# Substitutions in a nanobody against a Legionella transcriptional regulator

The target was the global DNA-binding transcriptional dual regulator of Legionella feeleii, or possibly one domain of it: MSPVTETKSQSLMENNSFAQAIESEIRRFEKHDGISLYGLIMETVERALLQTIMNKCLYNQSRAARMLGLSRTNLRLKLRHYFGDKYFKGQVQL

The starting binder was a nanobody (VHH), numbered here sequentially along its chain: QVQLVESGGGLVQPGRSLRLSCAASGYDFDSLFLAWYRQAPGKQRELVASISILGRTGYADSVKGRFTISRDNGKNTVYLQMNSLKPEDTAVYYCNVVLFSYWGQGTQVTVSS

Co-folded model of the target and the binder:
């Protein structure tokens, strides 16, 4: 079945650019002690995702949790972990 | 878009200390995973120390126990405290934002008798 989904040859650019950045950091951090490489990548991405979604949802935690596919409890644990009290001061409902 | 400016380099005798600073601007500093690299003449640039978004630190074996990386998010600055300096530490030291290839221009550290 030659490319019934003829659009997929272009996905290589998207995947290759991010994968190349990760590969480069793996090489640089290969013998570096004290930093989990998994944590480095996942913390960076997760913090950016959470901050972006909270802004998009106008700081409504229930709405953000639904968009992310997380329980509200799990979202709140992650928000506390990355941002401390930022999203818990005077909880705003819009 | 991120701008990084290193300072604090100089000429010192073996056994002495220096503190390097890297001031960042143009982005949310609290979101940056930062590292110090160094490059001696004729050698490859090598990772020296790193500090995560959450403040976890990592070090190359050659500097453990002598160098300390830290960050002050209130001043948008990352530091490298370098104690017990050796001639082998002579290099240009660079600040870097991990994953995004933003680099400073470097600051020279020379350790010689």
């Amino acid at each position: 079945m030659s490319p019934v989904t003829e659009t997929k040859s272009q996905s290589l650019m998207e995947n290759n650019s991010f994968a190349q950045a990760i590969e480069s950091e793996i090489r640089r951090f290969e013998k570096h002690d004290g930093i989990s490489l998994y944590g480095l990548i996942m913390e960076t991405v997760e913090r950016a995702l959470l901050q972006t979604i909270m802004n998009k949802c106008l700081y409504n935690q229930s709405r953000a949790a639904r968009m992310l596919g997380l329980s509200r409890t799990n979202l709140r644990l992650k928000l506390r972990h990355y941002f401390g009290d930022k999203y818990f001061k005077g909880q705003v409902q819009l | 878009q991120v701008q990084l400016v290193e300072s604090g380099g100089g000429l010192v005798q073996p056994g002495r200390s220096l503190r390097l600073s890297c001031a960042a601007s143009g982005y949310d500093f609290d979101s940056l995973f930062l590292a110090w690299y160094r490059q001696a003449p004729g050698k490859q640039r090598e990772l020296v120390a790193s500090i995560s978004i959450l403040g976890r630190t990592g070090y190359a074996d050659s500097v453990k126990g002598r160098f300390t990386i830290s960050r002050d998010n209130g001043k948008n600055t990352v530091y490298l405290q370098m104690n017990s300096l050796k001639p082998e530490d002579t290099a240009v030291y660079y600040c870097n934002v991990v994953l995004f290839s933003y680099w400073g221009q470097g600051t020279q550290v020379t350790v010689s008798s």

The site was mostly helical. On the target, F29, I35 and L40 formed a hydrophobic patch, with E25 and R28 nearby and H32 and D33 in an adjoining loop. E43, T44 and R47 followed L40 along its helix, and H81 and Y82 came from a later one.

In the starting model, the nanobody's CDR1 reached both the patch and R47. CDR2 stretched from the H32 loop to H81 and Y82, CDR3 lay against E25, F29, L40 and T44, and framework residues touched R28, F29, H32 and D33.

All structures were computed, as was every verdict on whether binding rose, fell or held, and nothing was measured. Each design below was built on, and compared with, the best one so far, called the parent sequence. Substitutions always refer to the nanobody.

Design 1. S101D left predicted binding about the same. This CDR3 position made no lasting contact with the target as serine or as aspartate, so the new negative charge had no evident partner. Over in CDR2, I53 traded its contact with the target's T44 for contacts with E43 and Y82, to no net effect. The starting design remained the parent sequence.

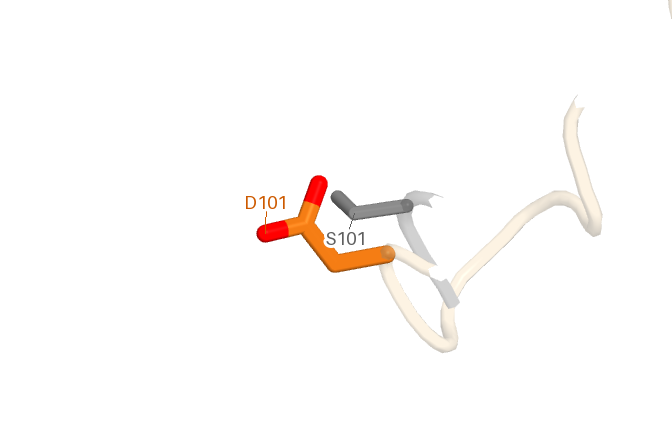
S101D, with no target residue near enough to draw, in the close-up colours of gray for the old side chain, orange for the new one and blue for the target. In every panel, a dashed line is a polar contact in that particular model; the text goes by what most predictions agree on, which may be fewer bonds.

Design 2. With G58S, the modelled interface deteriorated. In the parent sequence, the backbone of this CDR2 glycine formed a hydrogen bond with the target's H32, whereas the serine variant could not be placed reliably on the target. Glycine allows close approaches and backbone angles that other residues resist, so even a small side chain may have disturbed the fit against this loop. G58 was kept.

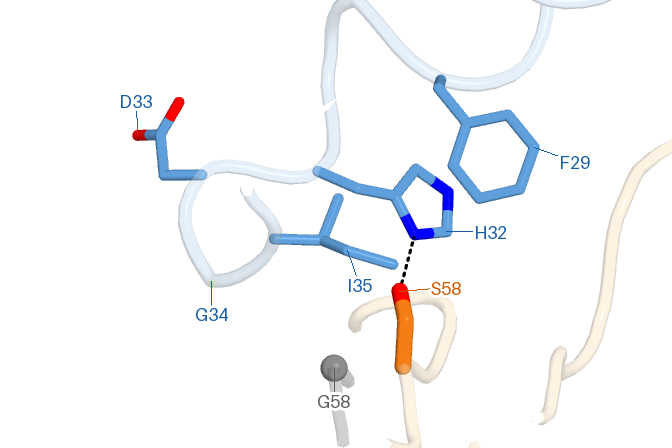
G58S beside the target's F29 and its H32 to I35 loop.

Design 3. F33S + Y59F was predicted to bind far better. In CDR1, F33 had rested on the target's F29, I35 and L40. The much smaller serine still touched L40 and also hydrogen-bonded to its backbone. In CDR2, Y59 had made backbone hydrogen bonds with the target's H32 and D33, while F59 only grazed I35.

The whole nanobody shifted. Its S50 and G58 lost their hydrogen bonds to the target's H32, and its K64 lost a salt bridge to D33. In exchange, S50 and S52 settled against the target's L40, and the backbone of I53 bonded to E43. Removing the ring at position 33 plausibly let the nanobody sit closer to the L40 helix, although the gain cannot be assigned to either substitution alone. Both entered the parent sequence.

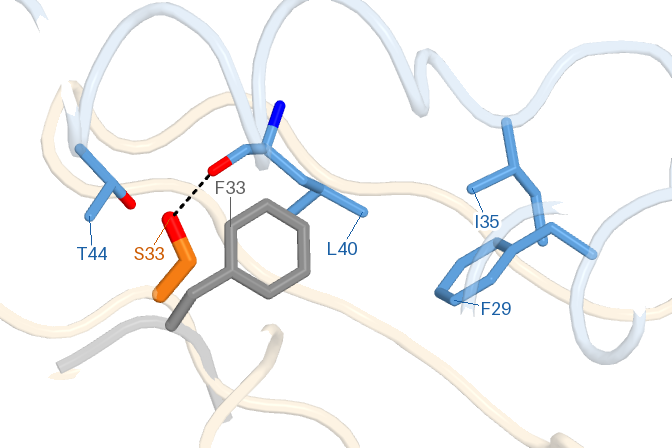
F33S with the target's F29, I35, L40 and T44.

Design 4. S50D was computed to be strongly unfavorable. The CDR2 serine had lain against the target's F29 and L40, and the aspartate lay against I35 and L40. A carboxylate among hydrophobic side chains gives up water without gaining a countercharge, which probably explains much of the loss. The nanobody's D61 also ended up near the target's D33, bringing like charges together. The substitution was dropped.

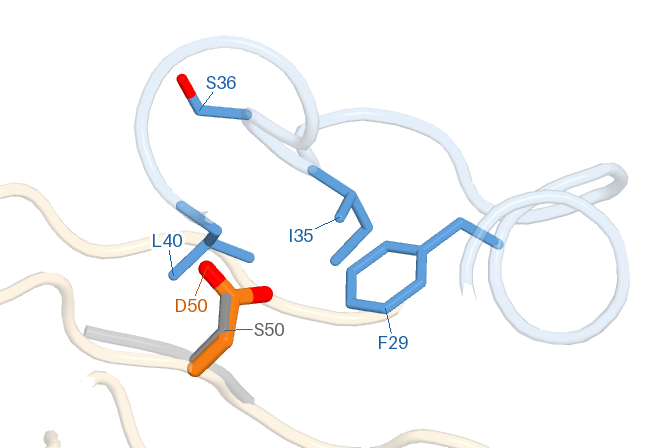
S50D among the target's F29, I35, S36 and L40.

Design 5. I53V improved the modelled interface. Valine, one carbon shorter, kept this CDR2 residue's packing against the target's E43, T44, R47 and Y82, though the backbone hydrogen bond to E43 disappeared. In CDR1, D30 exchanged a backbone hydrogen bond to the target's R47 for packing and a salt bridge with it, and the backbone of S31 gained a bond to T44. L99 in CDR3 lost touch with the target's I41 and T44. The smaller side chain seems to have filled the same niche while letting CDR1 engage the helix more closely. V53 joined S33 and F59 in the parent sequence.

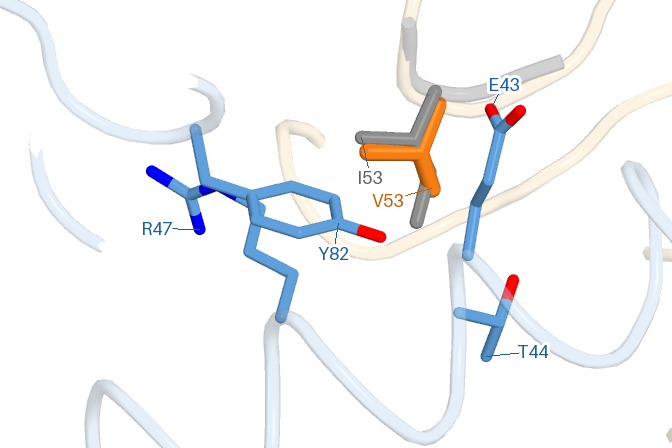
I53V with the target's E43, T44, R47 and Y82.

Design 6. For I51E + L99Y, predicted binding was far worse. I51 in CDR2 had only brushed the target's L40. L99 in CDR3 had nestled against the target's F18, A21 and I22, with its backbone hydrogen-bonded to E25. The variant gave no trustworthy complex from which to read new contacts. Position 51 usually points into a nanobody's core, where a charge would be costly, and tyrosine may have been too large for the leucine's place. This design could not separate the two effects, and neither substitution was kept.

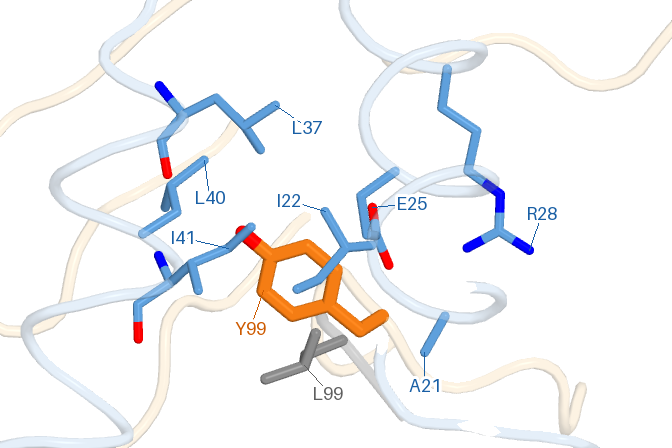
L99Y laid onto the pose of the parent sequence, near the target's A21, I22, E25, L40 and I41.

Design 7. F59L was computed to be roughly neutral. Leucine, like phenylalanine, only skimmed the target's I35, suggesting that this CDR2 position now sat at the rim and did not need a ring. The backbone hydrogen bonds from the nanobody's S31 and S33 to the target's T44 dropped out at no evident cost, a reminder that an individual modelled bond need not decide an outcome. The parent sequence retained F59.

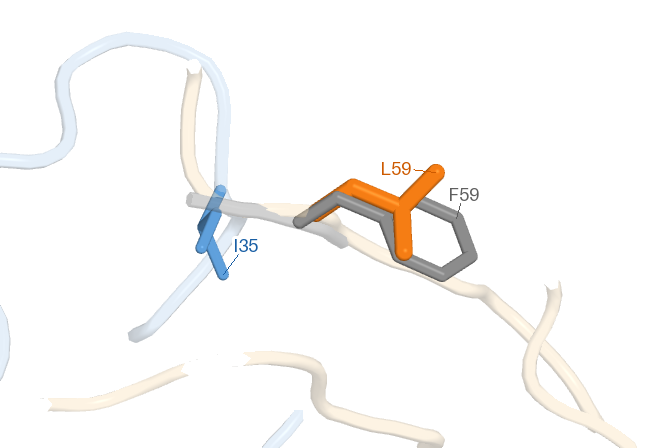
F59L next to the target's I35.

Design 8. L99Y on its own was predicted to bind far worse. Where leucine had fitted against the target's F18, A21 and I22 and bonded to E25 through its backbone, tyrosine left the nanobody without a dependable placement. This substitution was therefore enough to cause a loss like that in design 6, which left the effect of I51E unknown. The nonpolar spot under CDR3 apparently suited a compact aliphatic side chain better than a long, rigid ring with a polar tip. L99 stayed.

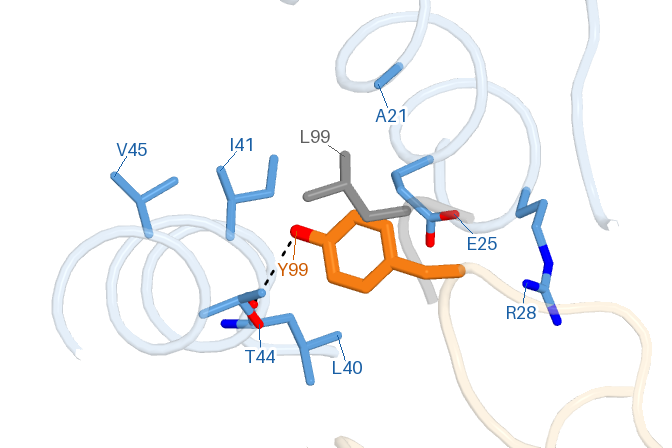
L99Y with the target's A21, E25, L40, I41 and T44 among the surrounding residues.

Design 9. The modelled interface deteriorated sharply with V53R. Valine had been tucked among the target's E43, T44, R47 and Y82, and no convincing binding mode emerged for arginine. The target's E43 offered an opposite charge, but its R47 offered a like one, and arginine is much longer than valine. Taken with the advantage of valine over isoleucine, this pointed to a niche with little spare room. The parent sequence was unchanged.

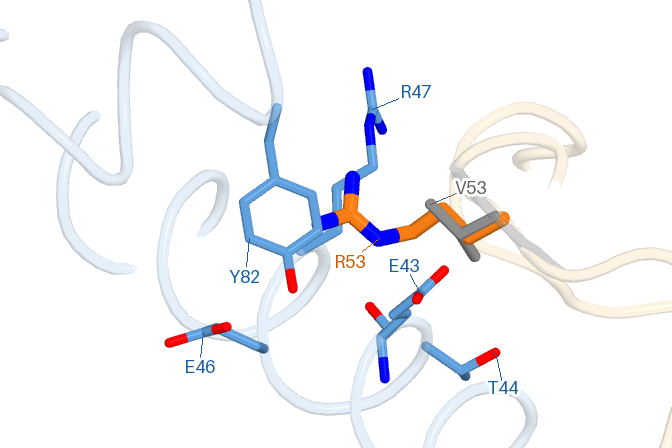
V53R superimposed on the pose of the parent sequence, with the target's E43, T44, E46, R47 and Y82.

Design 10. S31A + L54V was computed to be unfavorable. In CDR1, S31 had hydrogen-bonded to the target's R47 and, through its backbone, to T44. Alanine, which has no hydroxyl, made only faint contact with either. In CDR2, L54 had packed against the target's E43, H81 and Y82 and made a backbone bond to E43, while the shorter valine reached only H81 and Y82.

The nanobody's D30 also lost its packing and salt bridge with the target's R47, and S33 lost its bond to the L40 backbone. A new contact between framework L47 and the target's I35 evidently did not compensate. Either substitution could have loosened the hold on the helix, and both were discarded.

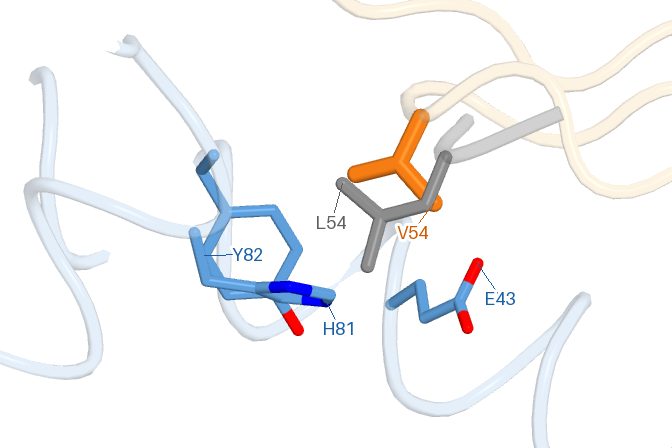
L54V with the target's E43, H81 and Y82.

Design 11. S31D + L54R made predicted binding far worse. Locally, both new residues looked well matched. D31 replaced the serine's hydrogen bonds with a salt bridge to the target's R47, and R54 kept the leucine's contacts while adding a hydrogen bond to the target's H81.

Elsewhere in the nanobody, D28 lost its salt bridge to the target's R47, D30 swapped packing on that arginine for a backbone bond, and S33 lost its backbone bond to T44. L47 and L99 picked up contacts with the target's I35 and I41, respectively. Another aspartate in CDR1 may simply have competed for the same arginine, and R54 may have been costly to shield from water. The contacts did not fully explain so large a loss or show which substitution caused it. Neither was carried forward.

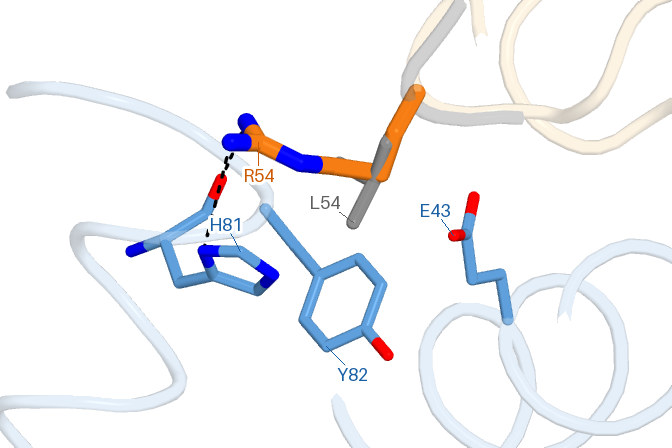
L54R with the target's E43, H81 and Y82.

Design 12. With S33G, the nanobody was predicted to bind worse. In the parent sequence, this CDR1 serine touched the target's L40 and hydrogen-bonded both to the L40 backbone and to T44. Glycine kept only a marginal contact with T44. Nearby, D30 stopped packing against the target's R47 and S31 lost its backbone bond to T44. In CDR3, V98 gained contact with the target's L40, and L99 traded F18 for I41. Smallness alone thus seemed insufficient, with the serine hydroxyl probably helping to fix CDR1 on the helix. S33 was retained.

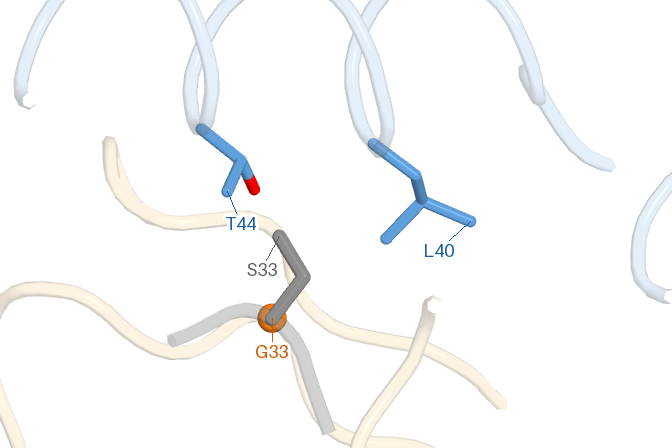
S33G with the target's L40 and T44.

Design 13. S33V was computed to be highly unfavorable. The serine's bonds to the target's L40 and T44 gave way to a model with no reliable placement of the nanobody. Valine lacks a hydroxyl and branches right beside the backbone, so it probably both removed the polar anchor and crowded the helix. That would fit a loss larger than the one with glycine. The parent sequence stood.

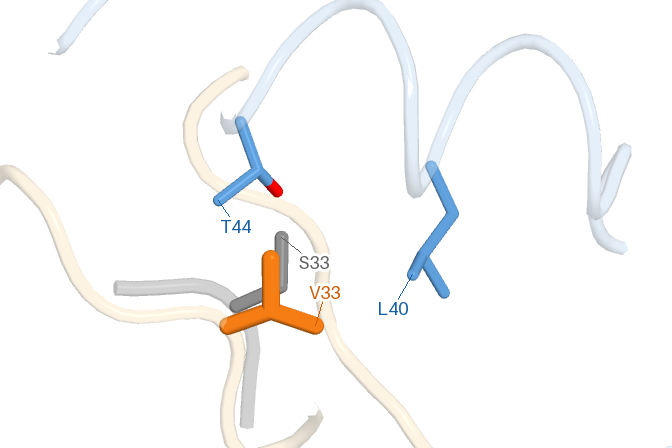
S33V with the target's L40 and T44.

Design 14. S52Y + N96P caused a large deterioration in the modelled interface. S52 in CDR2 had sat against the target's L40 and hydrogen-bonded to E43, while N96, at the base of CDR3, had only lightly touched the target's E25 and R28. The variant's position on the target was too uncertain to assign contacts. Tyrosine could have overfilled the serine's space, and proline, which restricts the backbone and lacks an amide hydrogen, could have distorted the strand leading into CDR3. The pair was set aside with the cause unresolved.

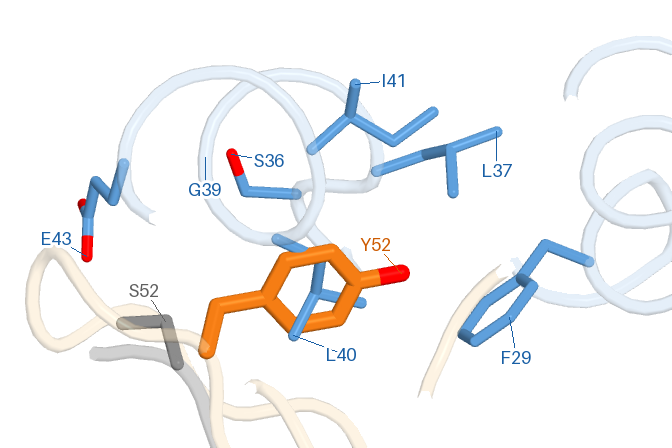
S52Y laid onto the pose of the parent sequence, with target residues including F29, G39, L40 and E43.

Design 15. S50A made little difference to the modelled interface. Alanine lay against the target's F29 and L40 just as serine had, and the nanobody's L47 added a contact with the target's I35. The hydroxyl at this CDR2 position therefore appeared dispensable in the shifted pose. Alongside the aspartate result, this suggested that a small, uncharged side chain was what suited the hydrophobic patch. With no clear gain, S50 stayed in the parent sequence.

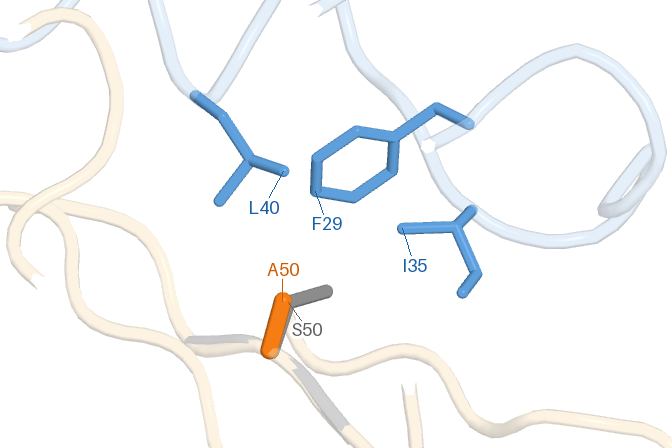
S50A with the target's F29, I35 and L40.

Design 16. S52Y alone was predicted to bind much worse. The serine's contact with the target's L40 and its hydrogen bond to E43 had no dependable counterpart, because the variant again lacked a credible binding mode. Tyrosine also carries a hydroxyl, but at the far end of a ring that probably could not fit so close to the helix. It was sufficient for a loss like that in design 14, so the effect of N96P remained unknown. S52 was kept.

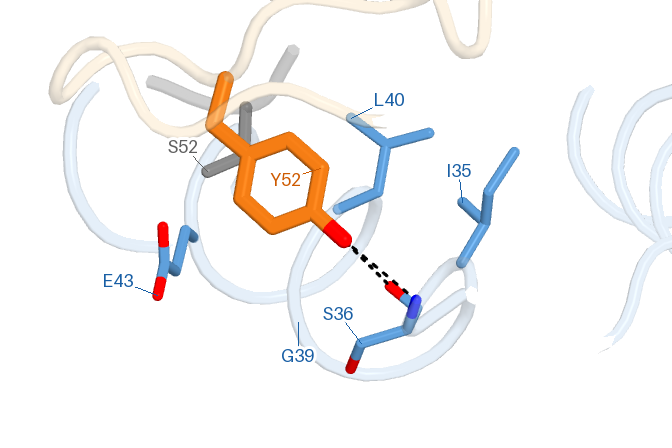
S52Y with the target's I35, S36, G39, L40 and E43.

Design 17. Predicted binding fell steeply with S33M. Methionine could not replace the serine hydroxyl's bonds to the target's L40 and T44, and the model did not settle on a reliable complex. Being unbranched and flexible, it might have adapted where valine could not, so the result suggested that extra nonpolar bulk of either shape was unwelcome here. The parent sequence did not change.

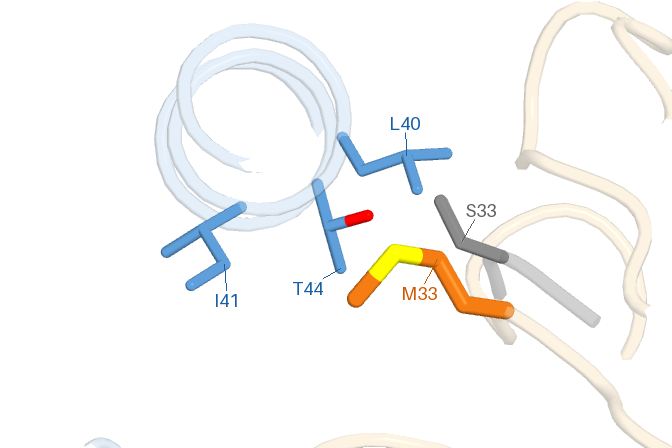
S33M with the target's L40, I41 and T44.

Design 18. S31T + S33F was computed to be very unfavorable. The CDR1 serines had together hydrogen-bonded to the target's L40, T44 and R47, and the variant could not be positioned with confidence. Threonine retained a hydroxyl but added a methyl group, while phenylalanine restored the starting residue at position 33. That ring had been accommodated in the original pose, but the valine and methionine results suggested that the shifted pose had no room for it. A contribution from S31T could not be excluded, and neither substitution was adopted.

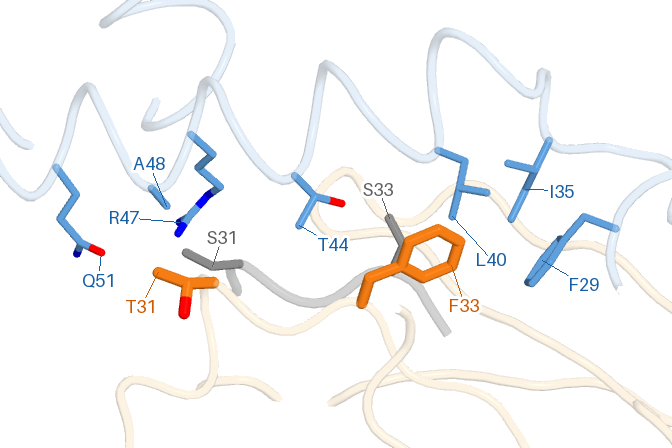
S31T + S33F with target residues including F29, L40, T44, R47 and Q51.

The best overall was design 5, which carried F33S + I53V + Y59F. It was predicted to bind far better than the starting nanobody, and its interface was modelled with confidence: QVQLVESGGGLVQPGRSLRLSCAASGYDFDSLSLAWYRQAPGKQRELVASISVLGRTGFADSVKGRFTISRDNGKNTVYLQMNSLKPEDTAVYYCNVVLFSYWGQGTQVTVSS

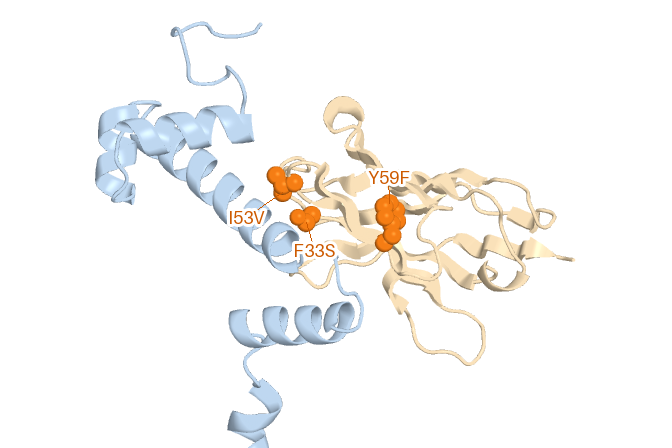
The whole final complex, with the target in pale blue, the nanobody in pale orange and the side chains that differ from the start as orange spheres.

The predictions favored a binder that lay close along the target's L40, E43, T44 and R47. On the nanobody, that meant serine at 33 to bond with L40 and T44, serine at 52 to reach E43, and a compact valine at 53 between that helix and Y82. Serine or alanine at 50 suited the target's F29 and L40, and leucine at 99 suited its F18, A21 and I22. Around this core, the nanobody's D28, D30 and S31 engaged the target's R47, its R56 paired with E43, and its L54 covered H81 and Y82. Positions 31 and 54 were only changed alongside others, so their individual needs were less certain. Position 59 accepted phenylalanine or leucine, and 101 tolerated aspartate in the starting design.

The predictions disfavored glycine or nonpolar bulk at 33 in the final pose, tyrosine at 52 or 99, aspartate at 50, arginine at 53 and, in the starting pose, serine at 58. Adding charges at 31 and 54 together also fared poorly despite attractive new bonds. On the whole, the models preferred small, closely fitting side chains at the centre of this site, with the salt bridges left at its edge.